Side-chain edits in a minibinder designed against a ferredoxin subunit

The target is the ferredoxin subunit of a non-heme iron oxygenase from Pseudomonadota: MADWVDLIAKSDLEPEDVTPVEHGGRRLAVYDAPDGVYVTLATCTHGGADLTDGYFDGHLIECPLHQGCFDIRDGKPLGAPVTRPLKTFEARVVDGRVQVRL

The starting design is a helical minibinder of 77 residues: SIYERVFEAHLEDFIRELARRSKRPITEKKLRGMAAHVFRKLVAEMEERGKHYSFEELSAMFKDKLDEFIEEVLRRQ

The site is largely acidic. It comprises the target's stretch from D12 to V18, mostly loop, the run from T52 to D57, and nearby E62, P64 and Q67. The binder meets it with a loop and its second and third helices. All structures and binding effects here come from computation, not measurement. Each step edits the template, meaning the best design at that point.

1. The first edit is K30S, in helix 2. The binder's K30 forms a salt bridge with target D17, rests against D53 and hydrogen-bonds to the backbone of G54. The variant is inferior by the score, and the template stands. No reliable binding mode emerges, probably because serine has neither the charge nor the reach to replace lysine.

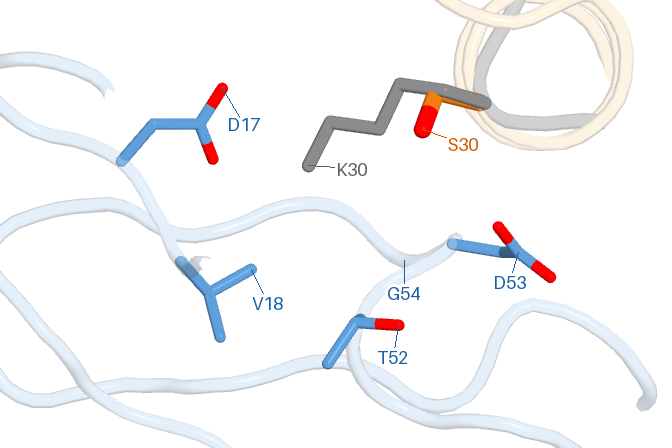
K30S overlaid on the template's pose, with the old side chain gray, the new one orange, and target D17, V18, T52, D53 and G54 blue. Only one of the repeated predictions is pictured each time, with dashes for its possible hydrogen bonds; the description keeps to bonds found in a majority of the models.

2. R76F changes a residue near the end of helix 3, where the arginine pairs with target D57. The calculation disfavors the edit, and it is dropped. The binder's placement becomes uncertain, as might be expected when a hydrophobic ring replaces the partner of a carboxylate.

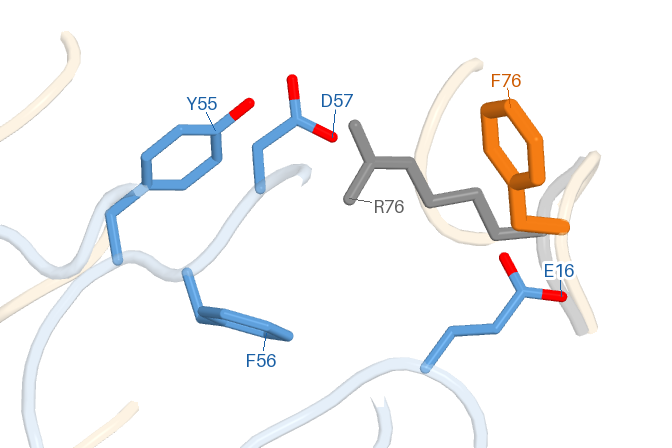
R76F overlaid on the template's pose, beside target E16, Y55, F56 and D57.

3. H37F alters a helix 2 histidine that lies against target Y55 and E62 and hydrogen-bonds to the latter. The edit is predicted to weaken binding, so H37 stays. The complex cannot be modelled with confidence. Phenylalanine is also aromatic, but its inability to hydrogen-bond to E62 is a likely cost.

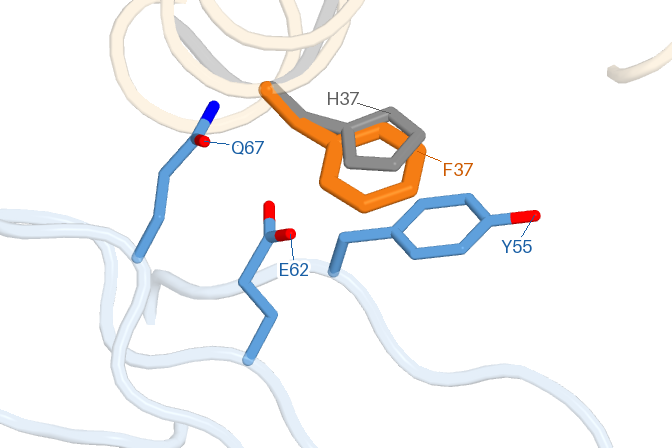
H37F overlaid on the template's pose, near target Y55, E62 and Q67.

4. K29A shortens a helix 2 lysine that leans on target D53 and forms a salt bridge with it. This variant is superior by the score and becomes the template. A29 only grazes D53, while the binder's R76 now lies against target E16 and hydrogen-bonds to its backbone. Binder E72 also comes near E16, a potentially repulsive pairing. Alanine's helical preference and a small shift in seating may outweigh the lost salt bridge.

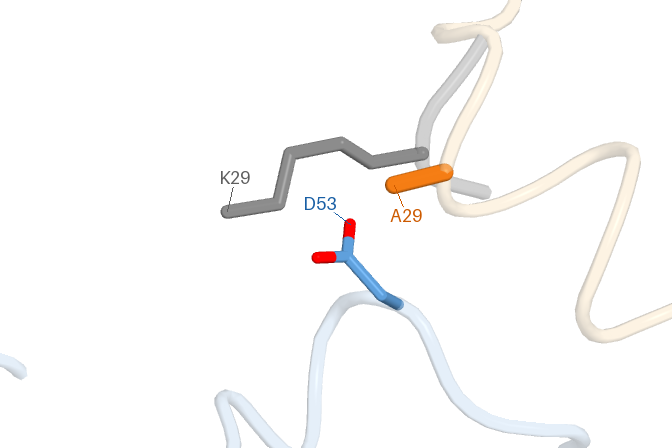
K29A, shown with target D53.

5. H37W enlarges the ring at a position that contacts target Y55 and hydrogen-bonds to E62. The calculation strongly disfavors it, and the template is unchanged. No dependable pose is found. Tryptophan can donate a hydrogen bond, but its bulk probably prevents it from doing so in the space that histidine occupies.

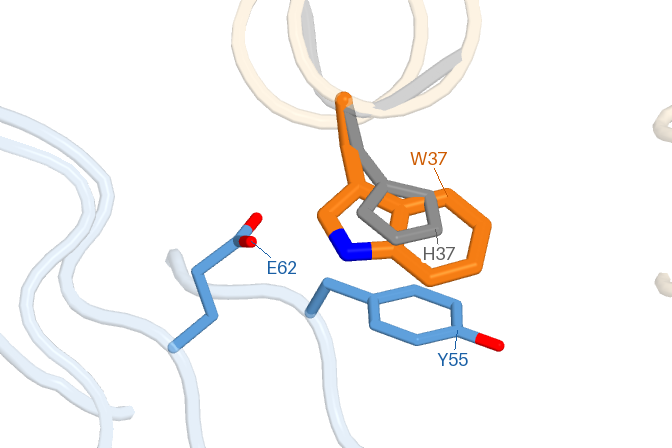
H37W overlaid on the template's pose, next to target Y55 and E62.

6. R40Q removes a charge from helix 2, where the template's arginine bridges to target E62 and rests on Q67. The edit is predicted to strengthen binding greatly and is carried forward. Q40 keeps the contact with Q67 and gives up the salt bridge, and binder E72 no longer sits close to target E16. Relief of that repulsion may contribute, and a shorter, neutral side chain may fit more easily beside Q67.

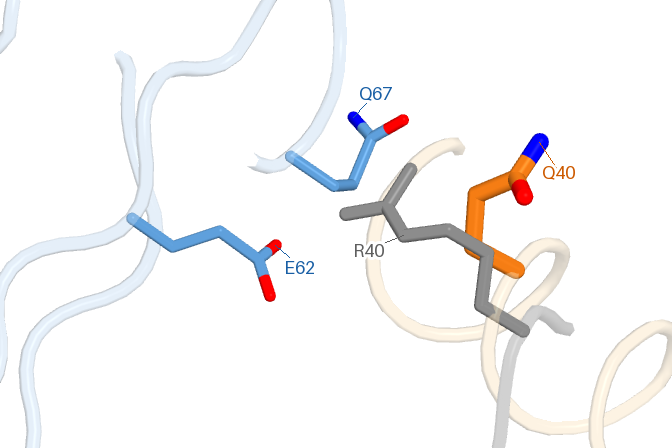
R40Q, shown with target E62 and Q67.

7. L18F changes a helix 1 leucine that has no lasting contact with the target. By the score the variant is inferior, and it is set aside. F18 also stays clear of the target, yet binder R24 no longer lies against E14, and R76 loses its side-on contact and backbone hydrogen bond with E16. The larger ring may disturb the binder's own packing and so shift distant residues.

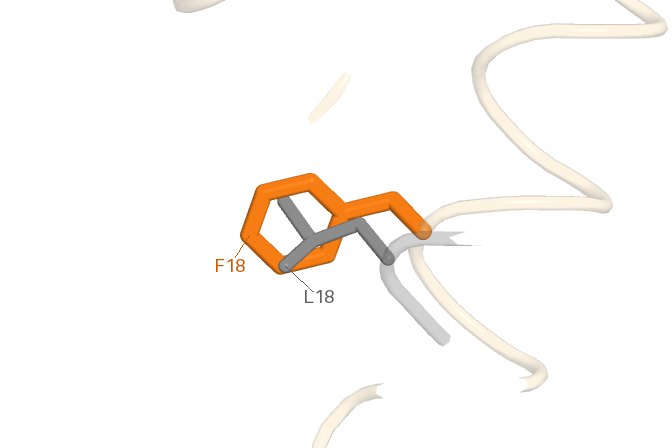
L18F, with no target residue near enough to be drawn.

8. F39H replaces a helix 2 phenylalanine that makes no persistent contact with the target. The calculation favors the edit, which joins K29A and R40Q in the template. H39 makes no regular contact either, and binder R24 ceases to lie against target E14, though their salt bridge survives. The contacts do not explain the gain.

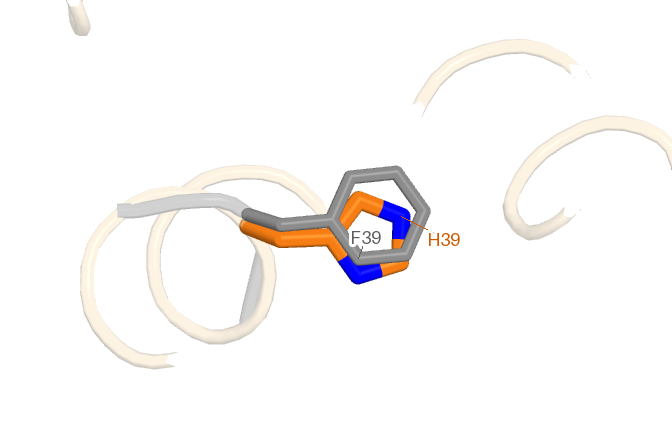
F39H, with no target residue within drawing range.

9. H37L puts an aliphatic side chain where histidine meets target Y55 and hydrogen-bonds to E62. Predicted binding is much weaker, and histidine is retained. The model yields no trustworthy arrangement of the two proteins. With phenylalanine, tryptophan and leucine all disfavored, the position appears to need a compact ring that can also hydrogen-bond.

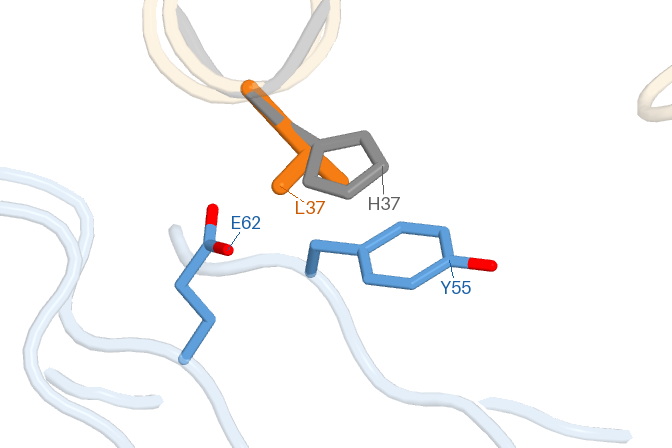
H37L overlaid on the template's pose, next to target Y55 and E62.

10. R24H edits the loop before helix 2, where the arginine pairs with target E14 and rests against P15. The result is far inferior by the score and is not kept. H24 has no consistent contact with the target, and binder R75 and R76 both lose their hold on E16. Histidine, shorter and mostly neutral, probably cannot secure this acidic loop as arginine does.

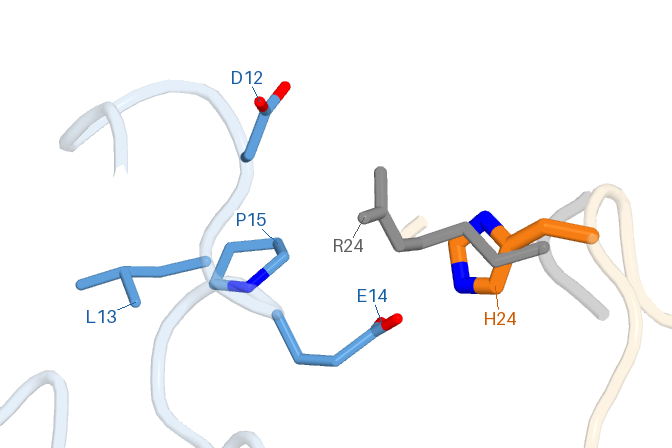
R24H, shown with target D12, L13, E14 and P15.

11. K30I replaces a lysine that, in the current template, bridges to target D17, lies along D53 and hydrogen-bonds to the backbones of T52 and G54. The edit is heavily disfavored by the calculation, so K30 remains. The binding mode is left unresolved. Isoleucine offers nothing to the carboxylate or the backbone carbonyls, which likely accounts for the loss.

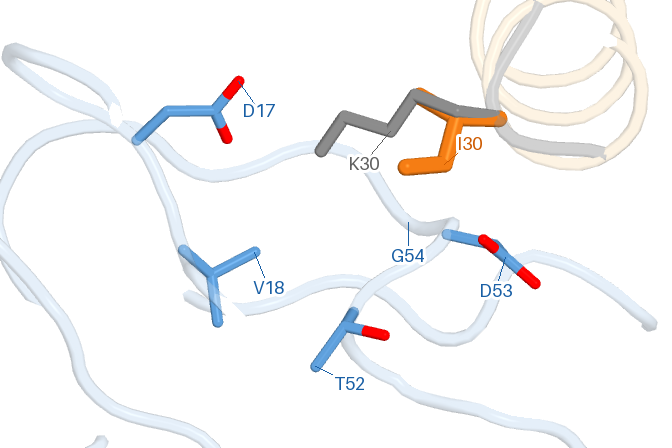
K30I overlaid on the template's pose, among target D17, V18, T52, D53 and G54.

12. R75K exchanges one basic residue for another in helix 3, where the template's arginine forms a salt bridge with target E16. The exchange is predicted to weaken binding and is discarded. K75 does not reliably reach the target, and neighboring R76 loses its contacts with E16 and its hydrogen bond to the backbone of F56. Charge alone seems insufficient, and arginine's longer reach and broad guanidinium group may steady this end of the helix.

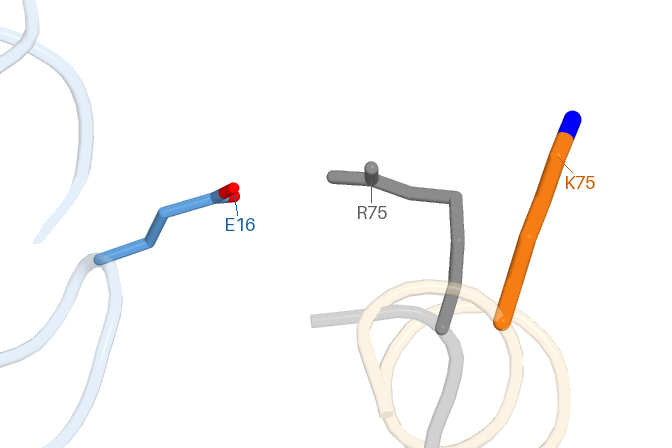
R75K, shown with target E16.

13. K30L tests leucine in place of the lysine that engages target D17, D53 and the backbones of T52 and G54. The score places the variant far below the template, which is kept. Its position on the target is uncertain. Leucine suits a helix well, so the feature missing here, as with serine and isoleucine, is most plausibly the charged amino group on a long stem.

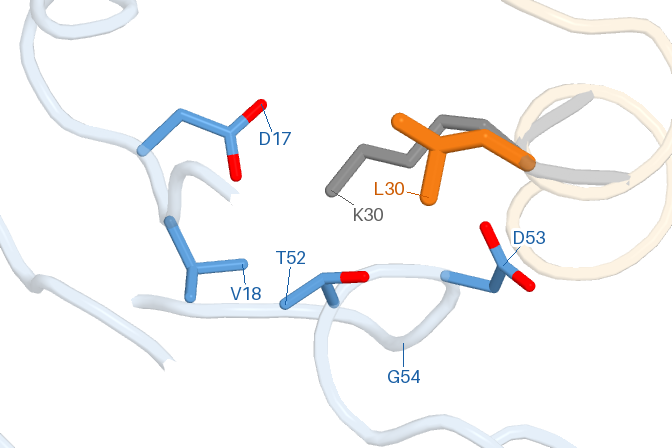
K30L overlaid on the template's pose, among target D17, V18, T52, D53 and G54.

14. T27N changes a loop threonine just before helix 2 that only brushes target D53. The calculation disfavors it by a wide margin, and T27 stays. N27 is similarly marginal to D53, while binder A29 settles against D53 and R76 gains a salt bridge with E16. These added contacts do not account for the decline, although threonine may shape the turn into the helix better.

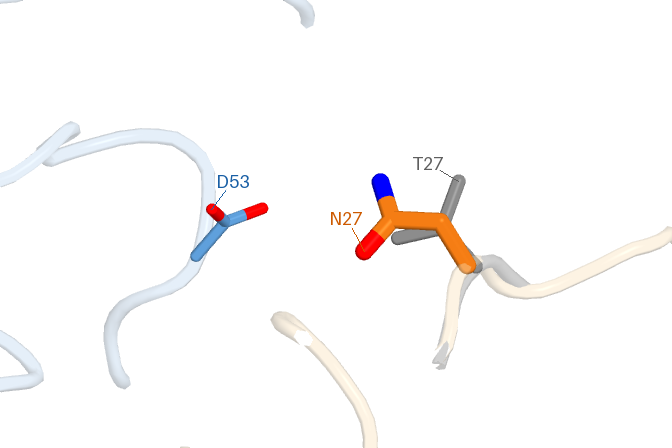
T27N, shown with target D53.

15. G33S adds a side chain to helix 2 where glycine lightly touches target D53 and P64. The edit is predicted to weaken binding sharply and is not adopted. S33 makes a new hydrogen bond to the backbone of D53, but this evidently does not compensate. The helix may pass so close to the target here that even serine crowds it.

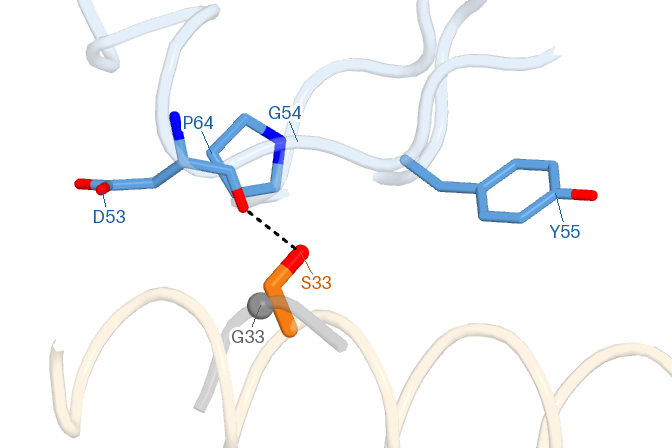
G33S, shown with target D53, G54, Y55 and P64.

16. R76L replaces an arginine that now bridges to target D57, lies against E16 and hydrogen-bonds to the backbones of E16 and F56. The variant is greatly inferior by the score, leaving the template as it is. No well-defined complex is predicted. Leucine could supply nonpolar contact, but the polar bonds that it cannot make probably matter more.

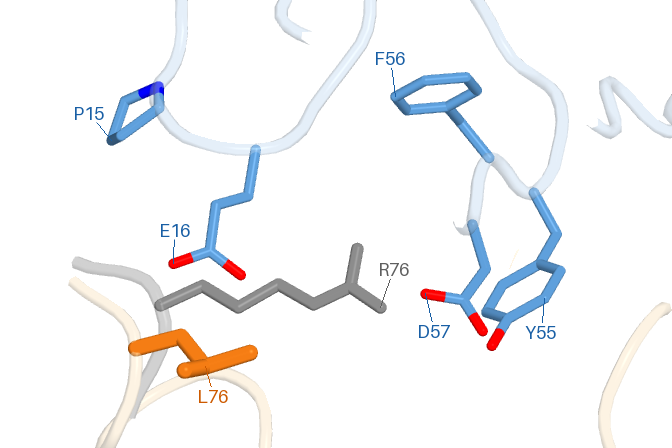
R76L overlaid on the template's pose, near target P15, E16, Y55, F56 and D57.

17. A29R restores a positive charge where the template's alanine just skims target D53. The calculation is strongly against the edit, and alanine is kept. The binder finds no convincing placement. Since alanine is favored over both lysine and arginine, a long basic side chain appears to be a liability here despite the nearby acid.

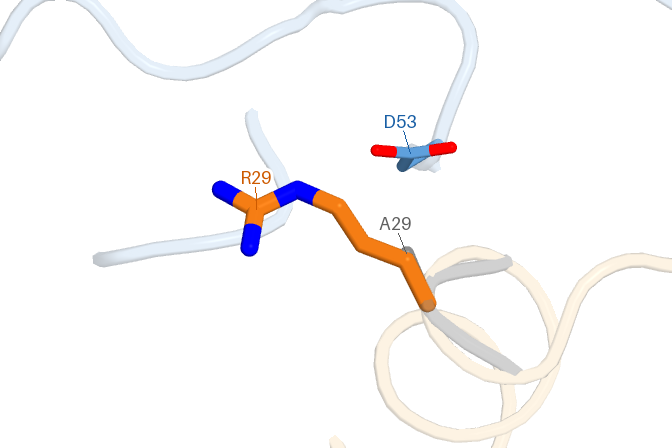
A29R overlaid on the template's pose, beside target D53.

18. R76H substitutes histidine for the arginine that engages target D57, E16 and the backbone of F56. Binding is predicted to be far weaker, so R76 is retained. Again the pose is poorly determined. Histidine is polar, but like phenylalanine and leucine it presumably lacks the charge and span to join D57 to the neighboring backbone groups.

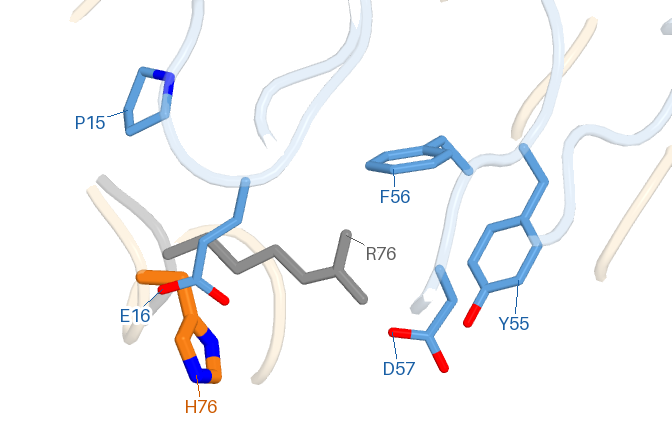
R76H overlaid on the template's pose, near target P15, E16, Y55, F56 and D57.

The best design overall is the template from step 8, carrying K29A, F39H and R40Q. It is far superior to the start by the score, and its interface is predicted with confidence. Its sequence is: SIYERVFEAHLEDFIRELARRSKRPITEAKLRGMAAHVHQKLVAEMEERGKHYSFEELSAMFKDKLDEFIEEVLRRQ

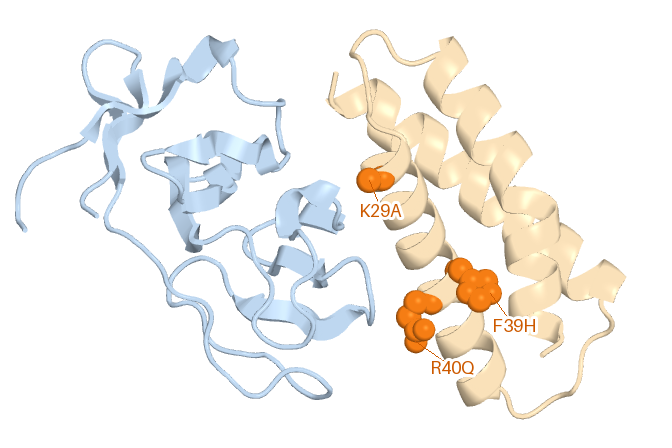
The final complex, with the target pale blue, the binder pale orange and the side chains that differ from the start as orange spheres.

Against this target, the predictions favor long basic side chains at particular binder positions: R24 for target E14 and P15, K30 for D17 and the backbones of T52 and G54, R75 for E16, and R76 for D57 and the backbones of E16 and F56. They also favor histidine at 37, where a compact polar ring meets Y55 and bonds to E62. Binder F69 rests on Y55 as well, though no edit tests it.

Elsewhere the predictions prefer small or neutral residues: alanine at 29, glycine at 33 and glutamine at 40, against target Q67. Threonine at 27, leucine at 18 and histidine at 39 are preferred for reasons that are less clear. The changes to avoid are shortening or neutralizing the basic anchors, making position 37 hydrophobic or bulky, and filling the space at 33. Nor is positive charge favored beside every acid, since the design improves when the salt bridges from positions 29 and 40 are removed.